# Side-chain replacements in a minibinder against a nitroreductase

The target is a nitroreductase from Eubacteriales.

Target sequence: MEFTKCVSGRRSIRIYKKNTVDREILEKIVATAIFSPSWKNCQAIRYTVIDNLDLKNQIADQCILGFAPNQNVIKSAPVLVIQTIIASRSGFERDGSYSTVKGDGWEMFDAGISAQTFCLSAYNEGLGTLIMGLFDESRLIELVNIPEGQKVISLIALGYPDETPTMPKRKDVSQILTFV

Starting minibinder: GKREETKKILEESAAFIKSAAKEIEQEVKEEKDPEKKELYKAYYEIFASKKFAKFLLADIEKALEKGDDKKALKLAKDKFNLLEAAYKQQKSLQ

Backbone model:
Amino acid sequence: MEFTKCVSGRRSIRIYKKNTVDREILEKIVATAIFSPSWKNCQAIRYTVIDNLDLKNQIADQCILGFAPNQNVIKSAPVLVIQTIIASRSGFERDGSYSTVKGDGWEMFDAGISAQTFCLSAYNEGLGTLIMGLFDESRLIELVNIPEGQKVISLIALGYPDETPTMPKRKDVSQILTFV
Amino acid sequence: GKREETKKILEESAAFIKSAAKEIEQEVKEEKDPEKKELYKAYYEIFASKKFAKFLLADIEKALEKGDDKKALKLAKDKFNLLEAAYKQQKSLQ
Repeated sequence: MEFTKCVSGRRSIRIYKKNTVDREILEKIVATAIFSPSWKNCQAIRYTVIDNLDLKNQIADQCILGFAPNQNVIKSAPVLVIQTIIASRSGFERDGSYSTVKGDGWEMFDAGISAQTFCLSAYNEGLGTLIMGLFDESRLIELVNIPEGQKVISLIALGYPDETPTMPKRKDVSQILTFV
Repeated sequence: GKREETKKILEESAAFIKSAAKEIEQEVKEEKDPEKKELYKAYYEIFASKKFAKFLLADIEKALEKGDDKKALKLAKDKFNLLEAAYKQQKSLQ
């Protein structure tokens, strides 16, 4: 897919077809997300794929605060992806001190770059995604056995879209860009 | 100690849940935009549903039963912060 088409065409998708997603496609998506830059190339982002229906439904029932819109998305999408980061690498010195005044904020920065690369790569494969940030992290870590020392950054629903959302209103370049 | 702090946070959580549920329920009734109204109902259920309270307590009680007071306190703080985050998200829709 042409790059500009990919960036402008990607949408948050909440309604998915029931079709399964081949694991080889998921590997291809992650292979692309690997090219995301990170703080001093620390490469601390990790992806855990949940394509097991029973476990995915347990996550929706136990980790989503009973928030029905996101529970329904997780249950209906064929895949849920858990984005984590190995803690205390991005934005940190070897002695554990912060490298800058932004503290551990660089972890969220790295995660954002990787998540967008992931979502664009998924869209290039004909898939839709939804990034979700409201979840019970501690319950999720225990239920899925996320390795100690990792933080859960986001959940990403993934599947073939069964909707065509309209493009949300975008700001003009002049609202974001300033020449000095 | 840590057990007393944990119990206090649980009491504060229960009070916050009740207050948030009452407030959001009234905002559901007052909201005229059907799409926002449905979203407010979904947030209302976070605070009104016994399922979230069950999972909140179960993890904390399990830690206390193992004598892991440090973990119990951390869980209590983290889950209270999660309640606050959900509340703030609903307020941001207004």

All structures and changes in binding described here are computed predictions, not laboratory measurements.

## Design 1

Q: Binder residues L39 and Y43, in helix 2, both rest against F67 in a target loop. What follows from L39I with Y43T?

A: The design ranks far worse than the start and has no reliable bound arrangement. Threonine probably covers F67 less well than tyrosine, though either replacement could be responsible.

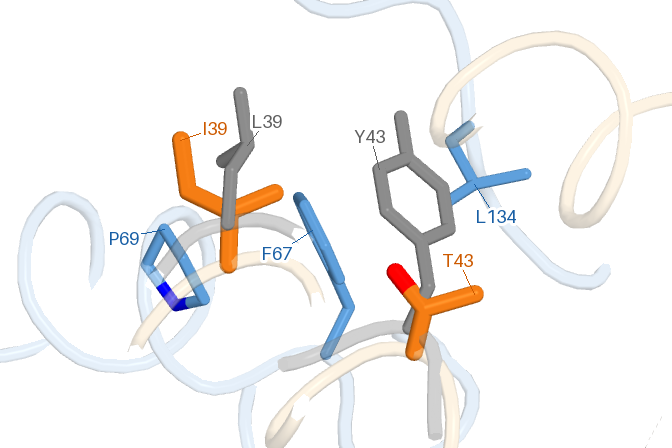
L39I and Y43T near target F67 and P69, with old side chains gray, new ones orange and target residues blue. These views use one predicted model apiece and draw its polar contacts as dashes; the text goes by what most predictions agree on, which may be fewer bonds.

## Design 2

Q: Binder I46 lies against target L65 and F67, while L75 in helix 4 grazes target S138. How does I46E with L75R fare?

A: It is predicted to bind far more weakly, and its placement becomes uncertain. Burying glutamate against nonpolar side chains is a likely cost, but L75R may contribute.

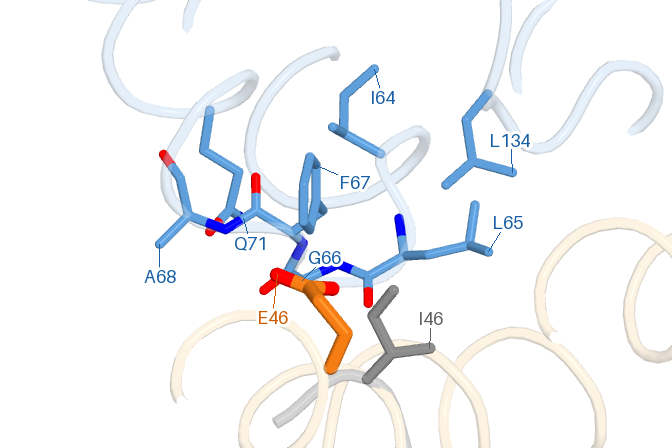
I46E, overlaid on the earlier pose, with target L65 and F67.

## Design 3

Q: Binder Y43 contacts target F67, and F52 in helix 3 contacts target L65. What happens with Y43L and F52L?

A: The pair is computed to be strongly unfavorable, with no dependable model of the complex. Leucine is nonpolar, so hydrophobicity alone seems insufficient at one or both positions.

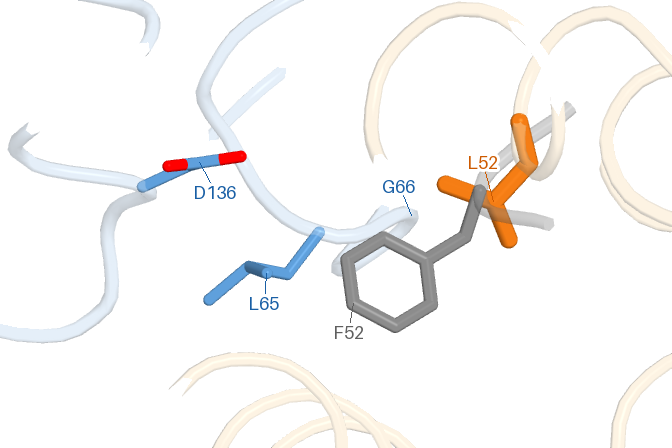
F52L with target L65, G66 and D136.

## Design 4

Q: What does I46K do alone, at the binder position facing target L65 and F67?

A: It ranks far worse, and no clear binding mode emerges. Together with design 2, this suggests that the nonpolar patch accommodates neither sign of charge.

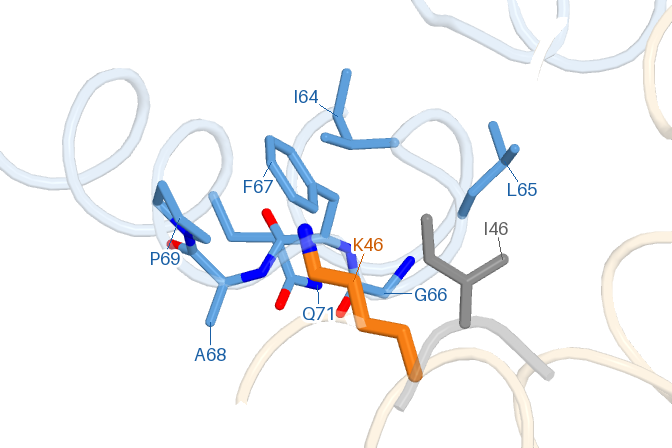
I46K, overlaid on the earlier pose, with target L65 and F67.

## Design 5

Q: Binder A42, in helix 2, sets its methyl group against target F67 and P69. How does A42M compare?

A: It is predicted to bind much more weakly and cannot be placed reliably. The helix probably approaches this loop too closely to fit methionine.

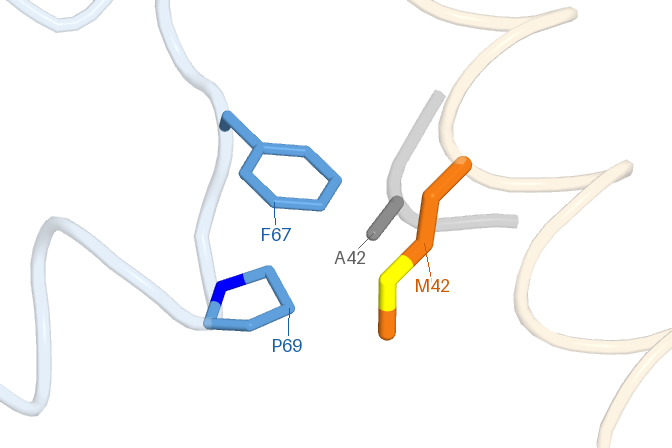
A42M with target F67 and P69.

## Design 6

Q: Binder E27, in helix 1, makes no lasting target contact, while F52 meets target L65. What comes of E27D with F52P?

A: The design ranks better and becomes the running best, carrying both replacements forward. P52 still touches target L65, while binder F55 loses its contact with target Q62. Proline may suit the beginning of helix 3, but the contacts do not explain the gain, and neither replacement is tested alone.

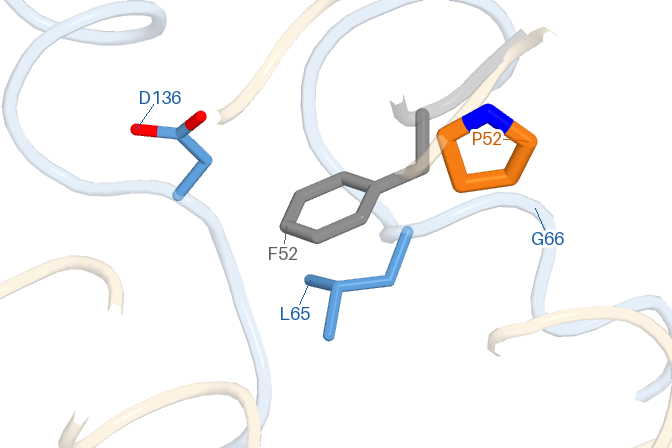
F52P with target L65, G66 and D136.

## Design 7

Q: Binder Y43 leans on target F67, and F55 in helix 3 only brushes target D61 and R139. What about Y43L with F55S?

A: This ranks far worse than the running best. S55 hydrogen-bonds to target R139, but binder L43 and L39 both lose hold of F67, and binder K79 nears the similarly charged R139. Lost packing around F67 plausibly outweighs the new bond.

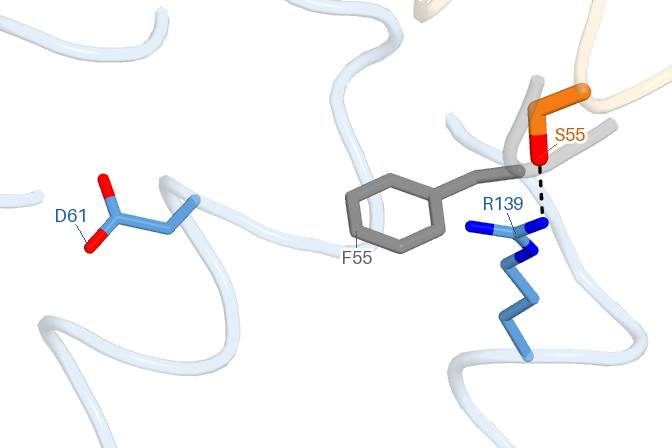
F55S with target D61 and R139.

## Design 8

Q: Binder A42 touches target F67 and P69, and Y43 also meets F67. How does A42E with Y43L fare?

A: The combination is computed to be highly unfavorable, leaving the binder's position unresolved. Glutamate may crowd the loop, as suspected for methionine, while also burying a charge. Y43L could share the blame.

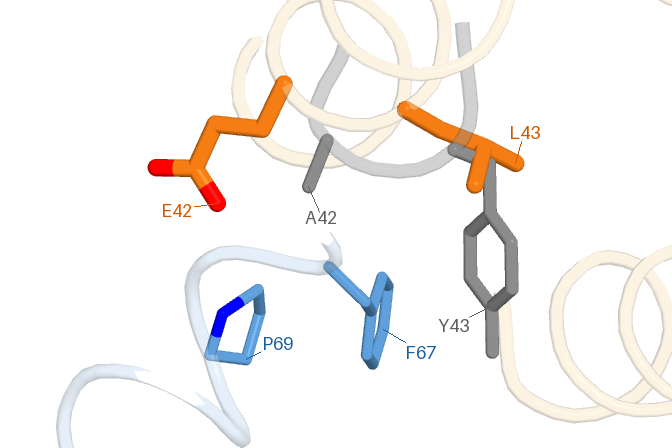
A42E and Y43L, overlaid on the earlier pose, with target F67 and P69.

## Design 9

Q: Binder K79, in helix 4, lies against target D136, forms a salt bridge with it and hydrogen-bonds to target S138. What does K79I do?

A: It is predicted to bind far more weakly, with no trustworthy pose. Isoleucine can form neither polar interaction, which probably accounts for the loss.

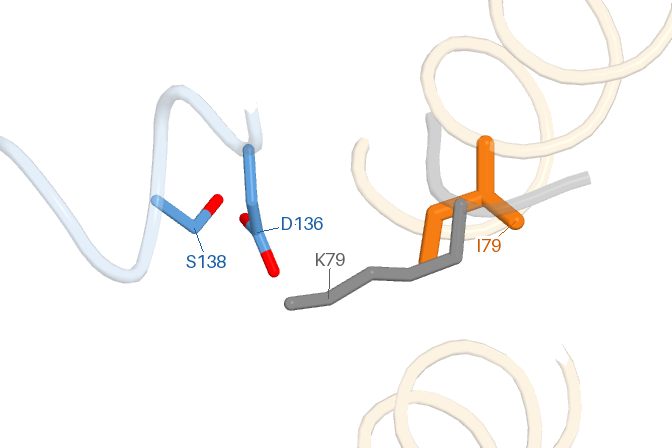
K79I with target D136 and S138.

## Design 10

Q: Binder F55 skims target D61 and R139. What is the effect of F55K?

A: The design ranks worse. K55 puts a positive charge near target R139, and the salt bridge from binder D59 to that arginine disappears. Repulsion may be displacing R139.

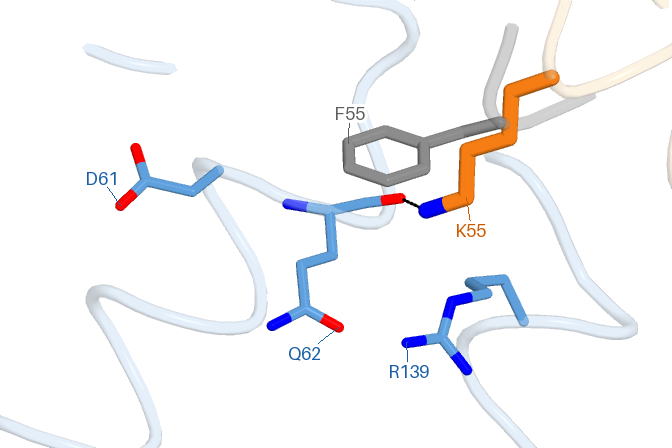
F55K with target D61, Q62 and R139.

## Design 11

Q: Binder D59, in helix 3, forms a salt bridge with target R139 but sits near the negative target D136. One turn away, F55 grazes target D61 and R139. What follows from F55D with D59Y?

A: The design ranks about the same, and neither replacement is kept. D55 has no steady contact, while Y59 lies along target R139 and hydrogen-bonds to target E142. These interactions may compensate for the lost salt bridge.

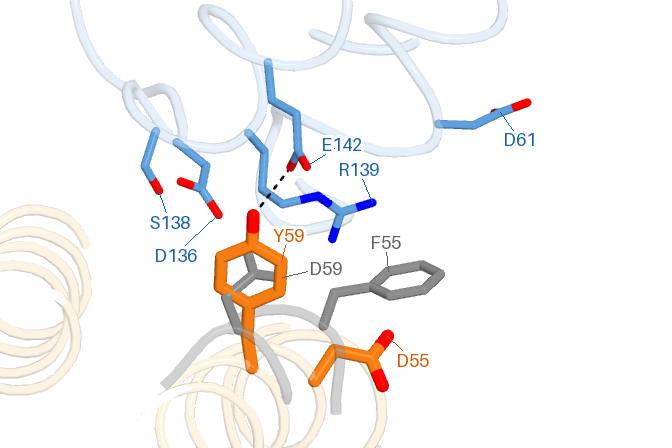
D59Y and F55D with target D61, D136, R139 and E142.

## Design 12

Q: Binder A85, in helix 4, just reaches target L134. How does A85I compare?

A: It is computed to be unfavorable. I85 makes no lasting contact, and binder A86 loses its packing against L134. Binder F55 regains target Q62 and binder K62 forms a salt bridge with target E142, so the added bulk may shift the binder away from L134.

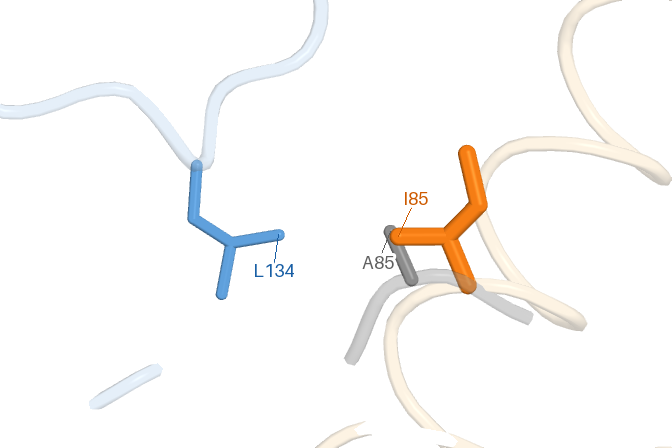
A85I with target L134.

## Design 13

Q: Binder E45, in helix 2, has no persistent target contact. What does E45Q do?

A: The design is predicted to bind more tightly and becomes the running best. Q45 also lacks a steady contact, though binder F55 again meets target Q62. Removing a negative charge may help indirectly, but the contacts give no clear explanation.

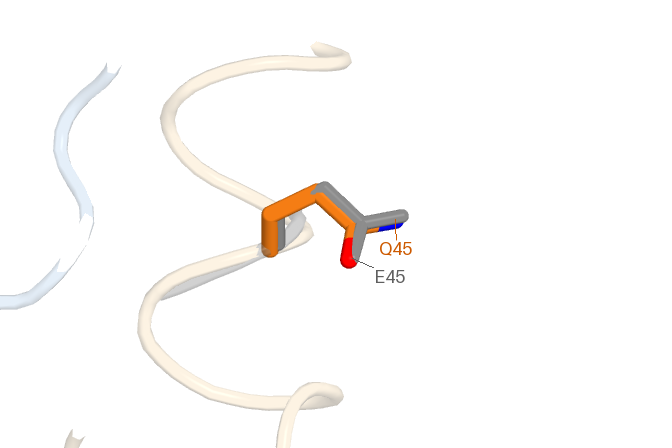
E45Q, with no target residue close enough to draw.

## Design 14

Q: Binder I46 touches target L65 and F67, and L82 in helix 4 nestles against target L65, F135 and D136. What happens with I46D and L82A?

A: The design ranks far worse and yields no convincing complex. Both replacements would strip nonpolar surface from around target L65, a likely cause, although their effects cannot be separated.

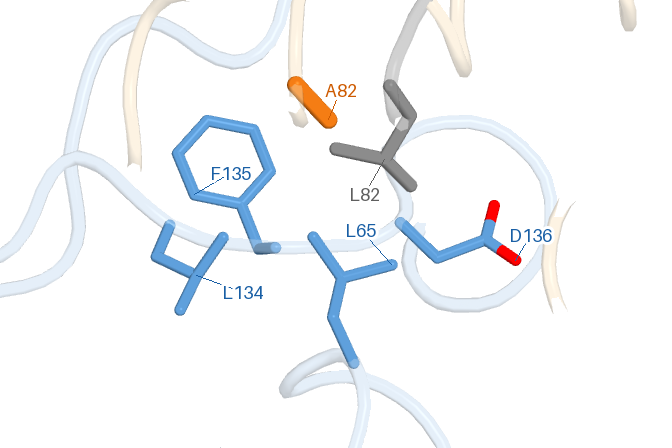
L82A with target L65, L134, F135 and D136.

## Design 15

Q: In the running best, binder L39 only brushes target P69, while A86 in helix 4 sits against target L134. What comes of L39V with A86V?

A: The pair is computed to be strongly unfavorable. V39 has no steady contact, V86 merely grazes target L65 and L134, and binder L82 loses target F135. Branching at position 86 may hold helix 4 off the loop, though L39V could also matter.

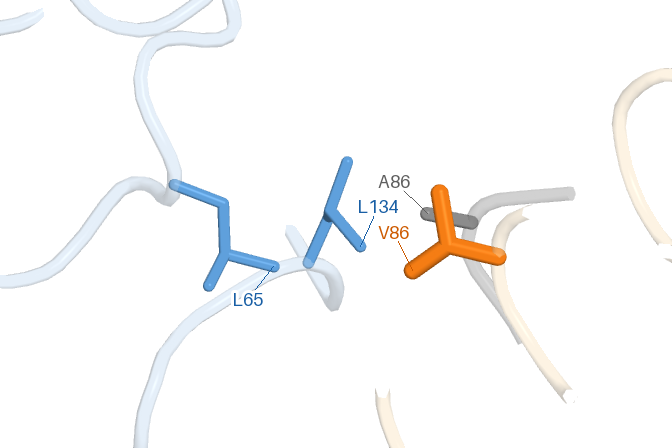
A86V with target L65 and L134.

## Design 16

Q: Binder K2, in helix 1, makes no consistent target contact, and F55 rests on target Q62. How does K2L with F55I fare?

A: The pair is computed to be favorable, and both join the running best. L2 has no steady contact. I55 keeps target Q62 and adds packing and a backbone hydrogen bond to target R139, while binder L82 gains target L134. This points toward F55I, without excluding a role for K2L.

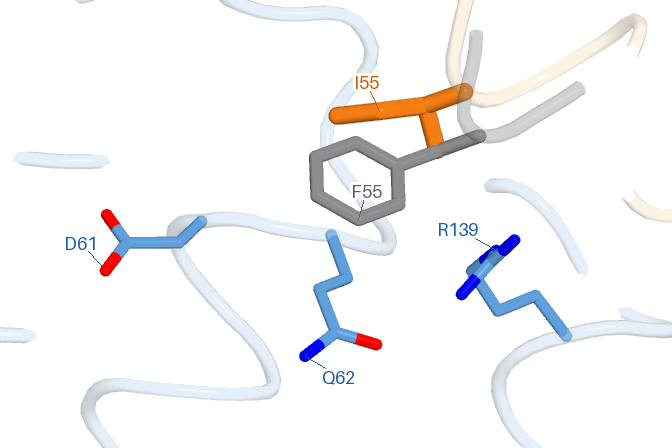
F55I with target D61, Q62 and R139.

## Design 17

Q: Binder L82 now contacts target L65, L134, F135 and D136. What is the effect of L82V?

A: It is predicted to bind more weakly. V82 retains only L65, and binder I55 loses target Q62, although binder L56 picks up L65. Valine seems too short to span both target loops.

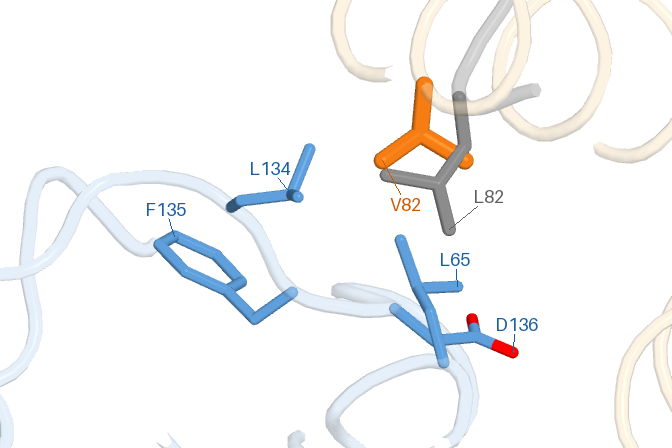
L82V with target L65, L134, F135 and D136.

## Design 18

Q: Binder L56, in helix 3, lies against target D136, and L82 spans target L65 and L134 to D136. What about L56I with L82Y?

A: The design ranks far worse. I56 contacts target L65 instead, Y82 keeps L65 and D136 but loses L134 and F135, and binder I55 loses target Q62. Tyrosine probably fits between the loops less well than leucine, though L56I may add to the cost.

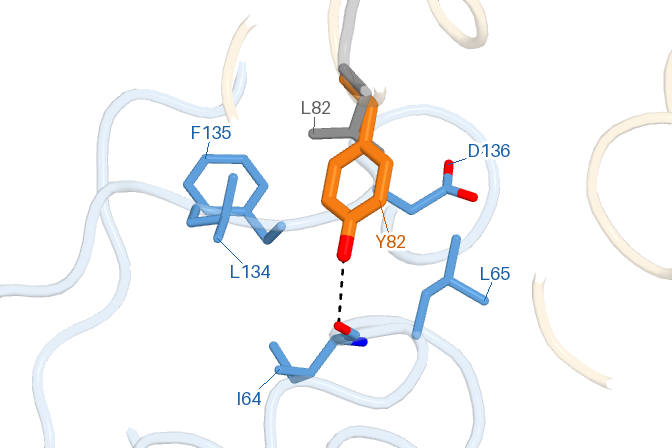
L82Y with target L65, L134, F135 and D136.

## The resulting binder and the target's preferences

The overall best is design 16, which carries K2L, E27D, E45Q, F52P and F55I. It ranks far better than the start, and its interface is predicted with confidence.

Final sequence: GLREETKKILEESAAFIKSAAKEIEQDVKEEKDPEKKELYKAYYQIFASKKPAKILLADIEKALEKGDDKKALKLAKDKFNLLEAAYKQQKSLQ

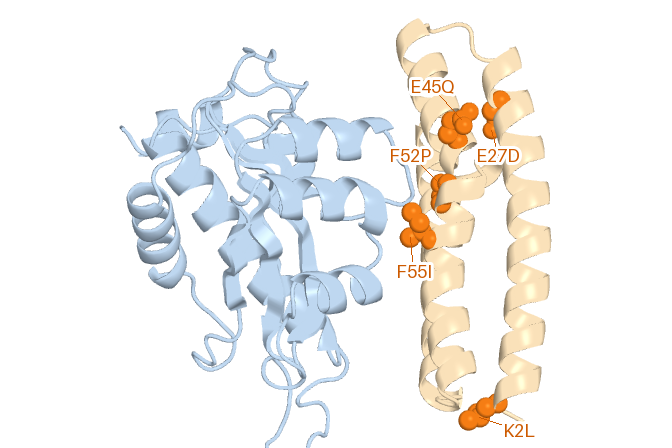
The final complex, with the target pale blue, the binder pale orange and side chains that differ from the start as orange spheres.

The predictions favor a close nonpolar fit over target L65, F67 and P69, supplied by binder L39, a small A42, an aromatic Y43, an uncharged I46 and P52. The evidence for L39, Y43 and P52 comes only from paired replacements. Leucine at binder position 82 links L65 to the target's L134 to D136 loop, with alanines at 85 and 86 apparently allowing a close approach.

On the polar side, the predictions favor binder K79 paired with target D136, and isoleucine at 55 against target Q62 and R139. Binder D59 also engages R139, although tyrosine there ranks similarly alongside F55D. Away from direct contact, glutamine is preferred to glutamate at 45.

The predictions argue against charge at binder position 46, extra bulk at 42, 85 and probably 86, lysine at 55, a nonpolar replacement for K79, and shortening or probably enlarging L82.